# Mutating a nanobody against a bacterial DUF2442 domain-containing protein

Target sequence: MNTAVNNEPRISAVEITDEVISATLDDGRTISVPLIWSWRLTESSVEQRNNYEIIGNGIGIHWPDIDEDISAEGMLYGVPAQRSRKKISA

Starting nanobody, numbered sequentially along the chain: EVQLVESGGGVVQPGGSLRLSCAASGFSLRSYYMYWYRQAAGIERELIARIKISGSIKYVDSVKGRFTISRDNSENTMYLQMNSLRAEDTGLYYCAKDEDIFDSDDPNAIWGQGTLVTVSS

Predicted structure:
């Protein structure tokens, strides 16, 4: 429970549009990343995009229907993934 | 200063067990996709296990049922429990941190130095 590692902000709310994924953090910031950075989300239906859960008490977001995850730390510091044109990676 | 330090490798007989550790620093291990790879001499590095942020795990068929990936977030450490070891499991074992925001079929990864596993009779 108690750790001296770091004091990462936690996701408290999520909004997903056709263009962005927005997360509200418990430190008051809002972070948005373009939806197109995720091929899984870009290719999913609106229903699948909205079927998400906040995981790890705000560490990240998980989309069960498409098995996609992102973390608050990843949104702050990560890089966009590259996609091979015809591959579905396991 | 992102660092990954593998440990726990050694020499074992076929059928033996080893537990590898990957100590991470400079980032929260829970917040990224994490991988174990291995490399036999003269062969390309092979992905053997992956754990996603949600805890979703995937293994390659050759280790499924014998190896178990896990993580201890309070220690910022990932593990690979290797049971029923075979000569073909000999190689250098690496942990890797995914730098990509989302899942990728060609991930950008940061690697540790590796820990050597030798399975010999």
């Amino acid at each position: 429970m108690n750790t001296a590692v770091n004091n990462e902000p936690r996701i408290s709310a999520v909004e997903i549009t056709d263009e962005v994924i927005s997360a509200t953090l418990d430190d008051g910031r809002t972070i948005s990343v373009p939806l197109i950075w995720s091929w899984r989300l870009t290719e999913s239906s609106v229903e699948q995009r909205n079927n998400y859960e906040i995981i790890g008490n705000g560490i990240g977001i998980h989309w069960p229907d498409i098995d996609e995850d992102i973390s608050a730390e990843g949104m702050l510091y990560g890089v966009p993934a590259q996609r091979s044109r015809k591959k579905i990676s396991a | 200063e992102v660092q990954l330090v593998e440990s726990g490798g050694g020499v074992v007989q076929p059928g033996g067990s080893l537990r590898l550790s990957c100590a991470a620093s400079g980032f929260s291990l829970r917040s990224y996709y994490m991988y174990w790879y291995r490399q036999a001499a003269g062969i390309e590095r092979e992905l053997i296990a992956r754990i996603k942020i949600s805890g979703s795990i995937k293994y390659v068929d050759s280790v499924k049922g014998r190896f178990t990936i896990s993580r201890d977030n309070s220690e910022n450490t990932m593990y690979l429990q290797m049971n029923s070891l075979r000569a073909e499991d000999t190689g250098l074992y690496y942990c890797a941190k995914d730098e990509d925001i989302f899942d990728s079929d060609d991930p950008n990864a940061i690697w540790g130095q590796g820990t050597l596993v030798t399975v010999s009779s």

All structures and binding outcomes here are computed predictions, so experiments might show something different.

## 1. I53->P

Does I53->P in the nanobody raise binding?

Prediction: It doesn't; binding is flat.

In CDR2, I53 rests against target D69, I70 and S71, and its backbone hydrogen-bonds to D69. Proline, which has no backbone NH, keeps only the packing against D69, suggesting that the other contacts are dispensable. The starting design remains the current lead.

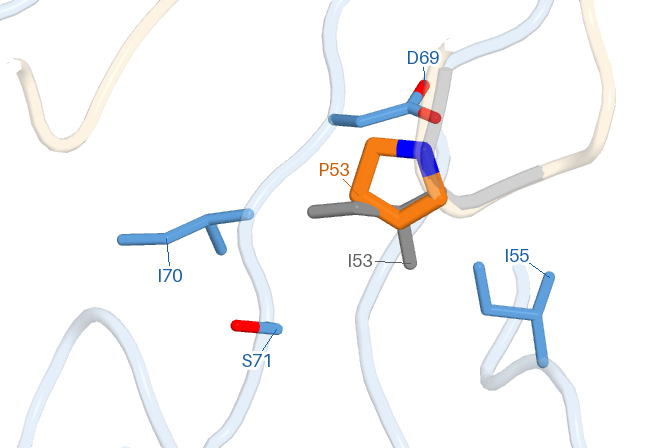
I53->P, with the old side chain in gray, the new one in orange, and target I55, D69, I70 and S71 in blue. Throughout, dashed lines are the polar contacts of just the one model drawn; the description keeps to bonds found in a majority of the models.

## 2. F27->K

Does binding get worse or better with F27->K?

Prediction: Most likely neither.

In CDR1, F27 only grazes target E73, whereas lysine forms a salt bridge with it. The cost of drawing both charges away from water may cancel their attraction. The mutation is not kept.

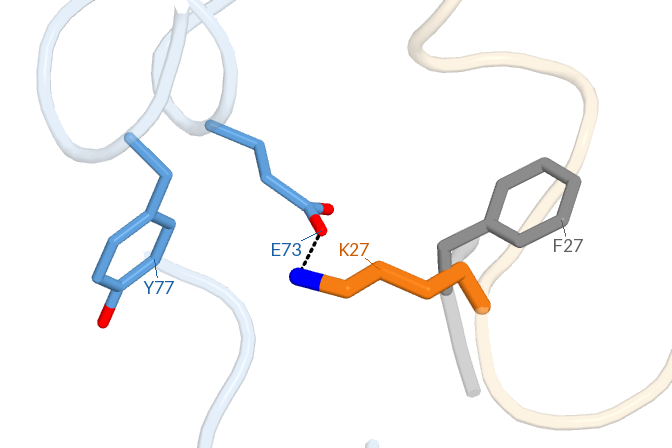
F27->K with target E73 and Y77.

## 3. S28->R

Can you tell whether S28->R improves or worsens binding?

Prediction: Neither; it looks neutral.

The backbone of S28, in CDR1, hydrogen-bonds to target E73. Arginine preserves that bond and adds salt bridges to target E8 and E73, but restraining its long side chain may offset the gain. The current lead stands.

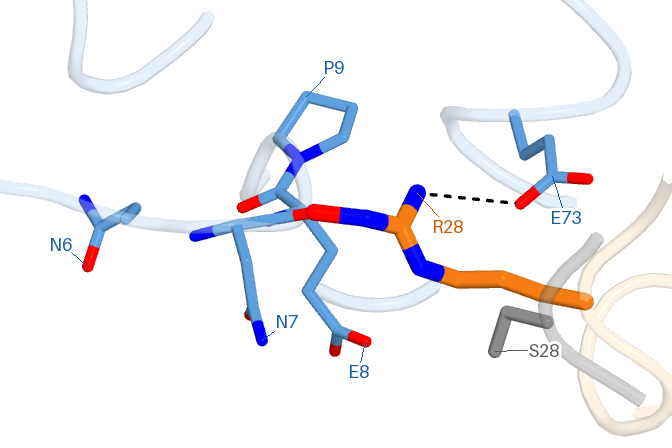
S28->R with target N6, N7, E8, P9 and E73.

## 4. A109->L

You need a binder at least as good as the current lead. Does A109->L clear that bar?

Prediction: Yes, and it surpasses it.

Neither alanine nor leucine at this CDR3 position touches the target consistently. Elsewhere, binder R30 gains contact with target I59, while binder I101 loses target I70. Leucine may influence how the loops settle, though the contacts offer no clear explanation. This candidate becomes the current lead.

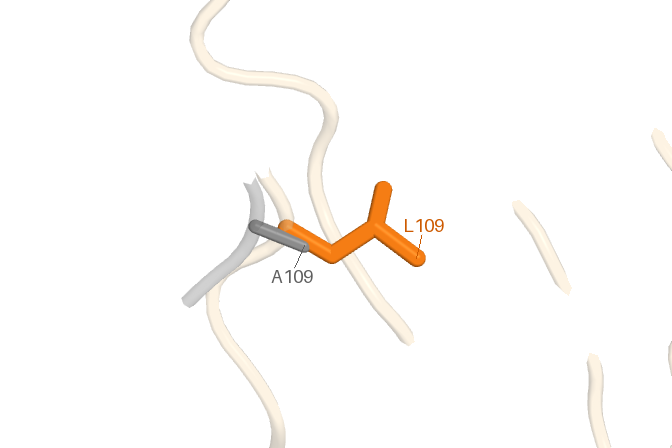
A109->L, with no target residue near enough to draw.

## 5. I53->Y

Is I53->Y likely to harm binding?

Prediction: Yes, likely very harmful.

Tyrosine retains isoleucine's contacts with target D69 but trades I70 and S71 for I55, I59 and G60. Binder S28 loses its bond to target E73, although new contacts appear, including a salt bridge from binder R50 to target D67. Since compact proline is tolerated here, the large ring probably disturbs the fit. Isoleucine stays.

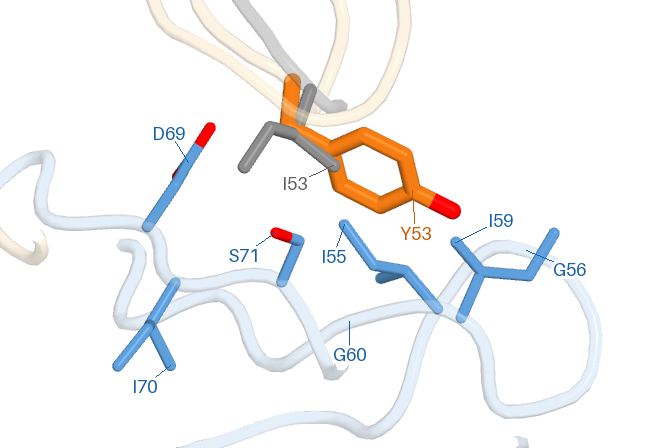
I53->Y with target I55, I59, G60, D69, I70 and S71.

## 6. S28->T

Does S28->T impair binding?

Prediction: No, it improves binding.

Threonine keeps serine's backbone hydrogen bond to target E73 and also bonds to it through the side chain. Its branched shape may hold the hydroxyl in position, with less motion to give up than serine or arginine. The mutation joins A109->L in the current lead.

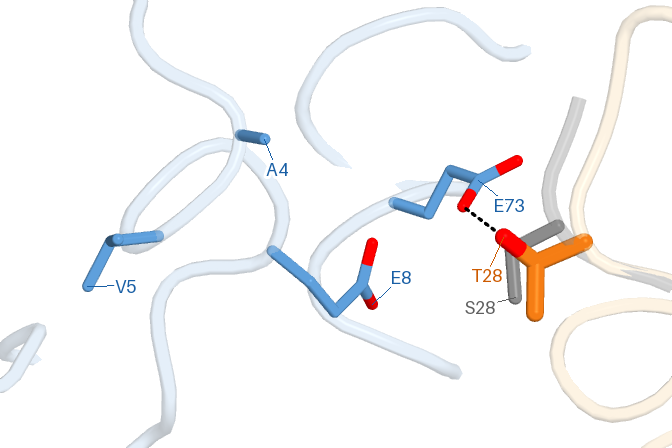
S28->T with target A4, V5, E8 and E73.

## 7. I101->V

Would you say I101->V raises binding?

Prediction: It doesn't; binding is about level.

In CDR3, I101 lies against target W37, G78 and V79 and pairs backbone to backbone with V79. Valine preserves all this and also meets target G74 and M75. Either branched hydrophobic residue seems adequate, and the current lead keeps isoleucine.

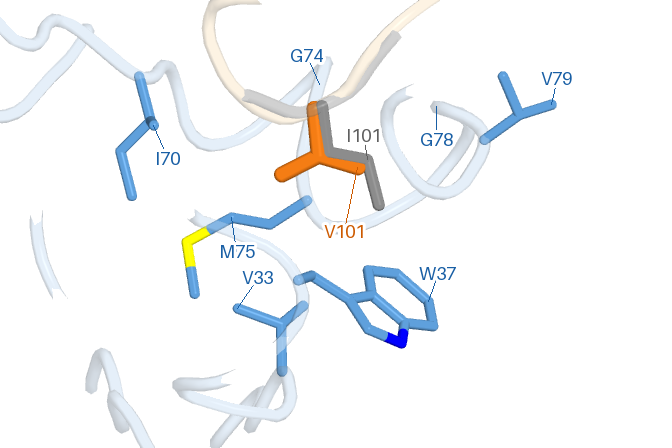
I101->V with target W37, G74, M75, G78 and V79.

## 8. S56->R

Is binding worse or better with S56->R?

Prediction: Most likely neither.

S56 in CDR2 just brushes target D67, while arginine lies against it and forms a salt bridge. Binder K52 already pairs with that aspartate, so another positive charge may add little. The candidate is set aside.

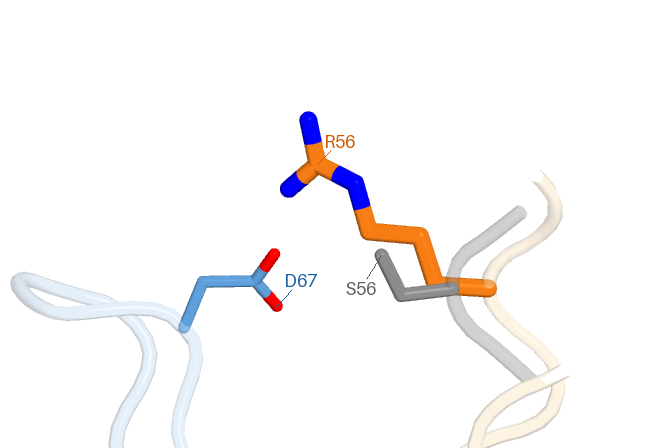
S56->R with target D67.

## 9. S54->L

Does S54->L improve or worsen binding?

Prediction: It worsens it greatly.

S54 in CDR2 sits against target H62 and hydrogen-bonds to target D69 through both backbone and hydroxyl. Leucine adds contact with target I55 but loses the hydroxyl bond. Replacing a carboxylate's small polar partner with greasy bulk probably explains the drop. Serine stays.

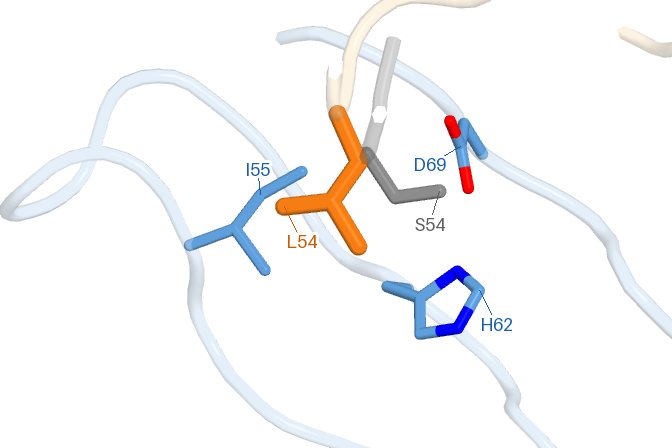
S54->L with target I55, H62 and D69.

## 10. N108->P

Is the N108->P candidate at least as good as the current lead?

Prediction: No, it falls short.

N108 in CDR3 skims target V79, and proline makes no lasting contact. Binder Y32 loses its contact with target G74, while binder I101 gains target V33, I70 and G74. These shifts suggest that proline's rigid ring reshapes the loop unfavorably. The mutation is dropped.

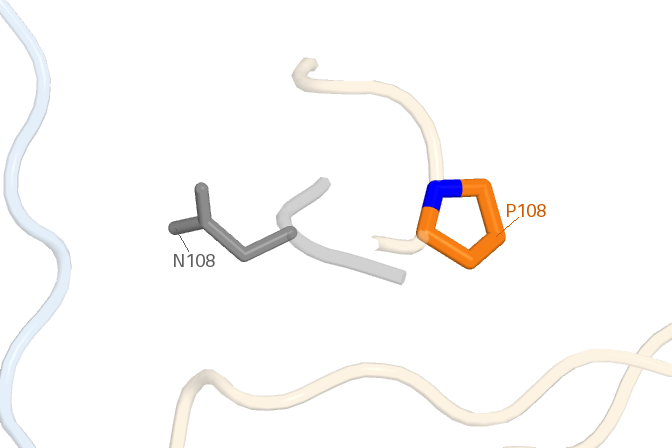
N108->P, with the old binder overlaid on the new pose and no target residue near enough to draw.

## 11. Y32->R

Is Y32->R likely to be harmful to binding?

Prediction: Yes, likely harmful.

In CDR1, Y32 hydrogen-bonds to target E73 and leans on E73 and G74 in a helix. Arginine replaces all this with a salt bridge to E73, and binder T28 loses its side-chain bond to that glutamate. Charge seems a poor substitute for an aromatic surface here. The current lead is unchanged.

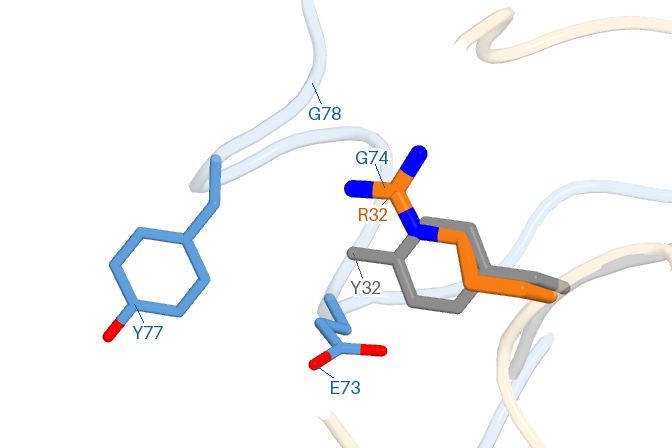
Y32->R with target E73, G74, Y77 and G78.

## 12. F102->M

Does F102->M impair binding to the target?

Prediction: Yes, binding is impaired.

F102 in CDR3 nestles among target I21, V33, W37, S38, L41, E68 and I70. Methionine loses I21, V33 and L41. Although hydrophobic, its slender chain apparently fills this largely nonpolar pocket less well than a ring. Phenylalanine stays.

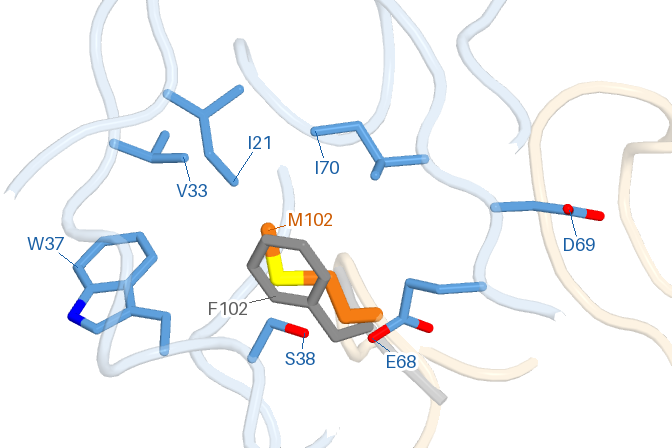
F102->M with target I21, V33, W37, S38, E68 and I70.

## 13. Y32->W

Does Y32->W raise binding?

Prediction: It does.

Like tyrosine, tryptophan hydrogen-bonds to target E73 and covers E73 and G74, but it also extends to Y77 and G78. Binder N108 settles against target V79 as well. The broader ring probably helps by covering more of the helix while still donating a hydrogen bond. This candidate becomes the current lead.

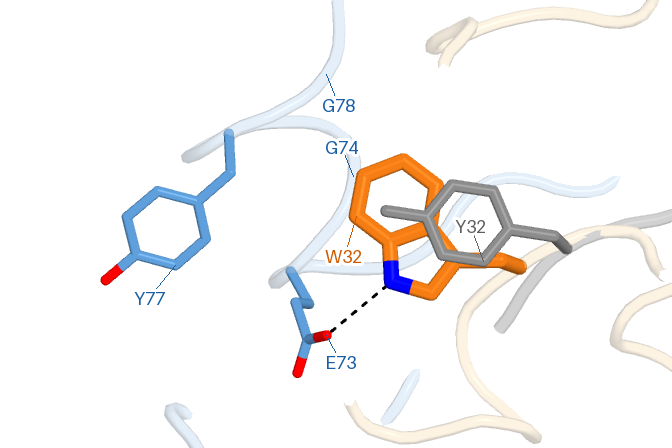
Y32->W with target E73, G74, Y77 and G78.

## 14. S31->R

Does binding get worse or better with S31->R?

Prediction: Worse, most likely.

S31 in CDR1 touches target E73 and bonds through its backbone to target S71. Arginine keeps both, reaches target I59 and forms salt bridges with E8 and E73. However, it approaches the positive target R10, and binder T28 loses its hydrogen bonds to E73. Those costs may outweigh the gains. Serine stays.

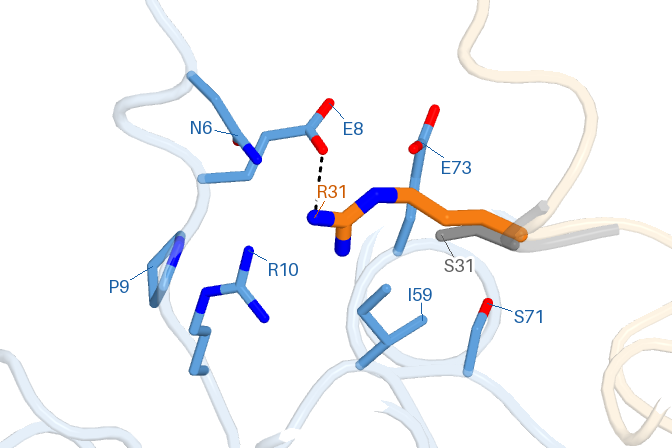
S31->R with target E8, R10, I59, S71 and E73.

## 15. G26->A

Can you tell whether G26->A improves or worsens binding?

Prediction: Neither; it looks neutral.

G26 in CDR1 makes only glancing contact with target T3 and V5, and alanine has no persistent partner. There is probably little to lose here. The mutation is not carried forward.

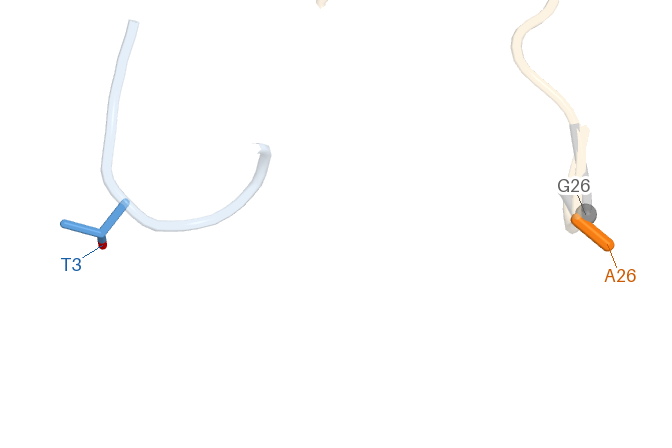
G26->A with target T3.

## 16. F102->K

You need to at least match the current lead. Does F102->K clear that bar?

Prediction: No, it falls short.

Lysine keeps phenylalanine's contacts with target S38, E68 and I70 and adds A81, but gives up the hydrophobic I21, V33, W37 and L41. As with methionine, the pocket is probably underfilled, and a charged tip is ill suited to its lining. The candidate is set aside.

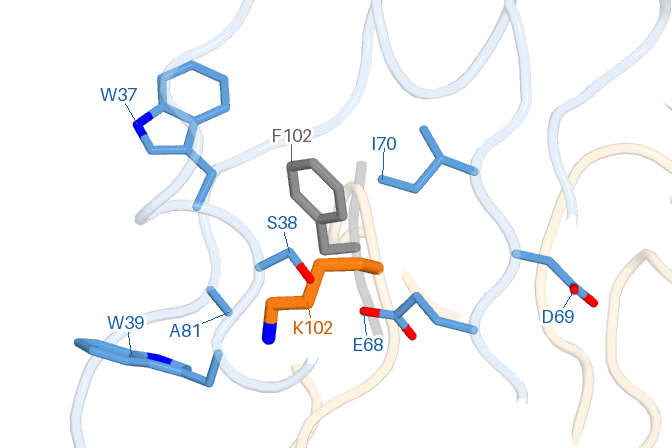
F102->K with target W37, S38, E68, I70 and A81.

## The final design

The best design overall combines S28->T, Y32->W and A109->L. It is predicted to bind far better than the start, and its interface is modelled with confidence.

Final sequence: EVQLVESGGGVVQPGGSLRLSCAASGFTLRSWYMYWYRQAAGIERELIARIKISGSIKYVDSVKGRFTISRDNSENTMYLQMNSLRAEDTGLYYCAKDEDIFDSDDPNLIWGQGTLVTVSS

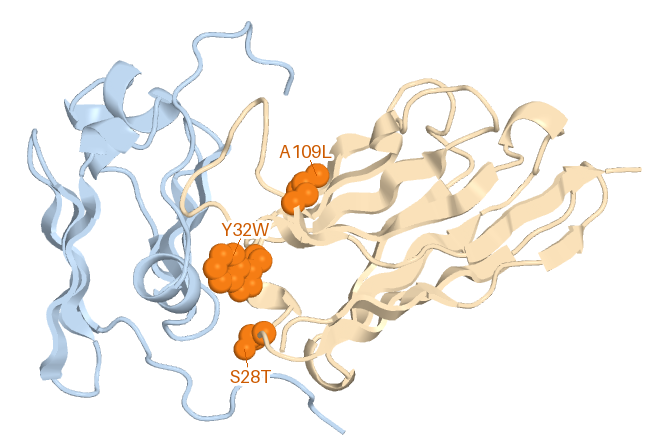
The final complex, with the target in pale blue, the binder in pale orange and the mutated side chains as orange spheres.

## What this target wants from a binder

The predictions favor aromatic rings at two binder positions: F102 in the pocket lined by target I21, V33, W37 and L41, and W32 along the target surface from E73 to G78. Binder position 101 accepts isoleucine or valine while its backbone pairs with target V79. Leucine is favored over alanine at binder position 109, apparently through an indirect effect.

They also favor small hydroxyl side chains beside acidic residues, with binder T28 facing target E73 and binder S54 facing target D69. Binder Y33, K52 and D103 add polar contacts to target E68, D67 and R40 respectively, though no candidate tests them.

The modelled outcomes argue against a bulky ring at binder position 53, leucine at 54, flexible chains at 102 and proline at 108. Adding salt bridges is not enough either: positive residues leave predicted binding about level at binder positions 27, 28 and 56, and weaken it at 31 and 32, where existing hydrogen bonds are lost.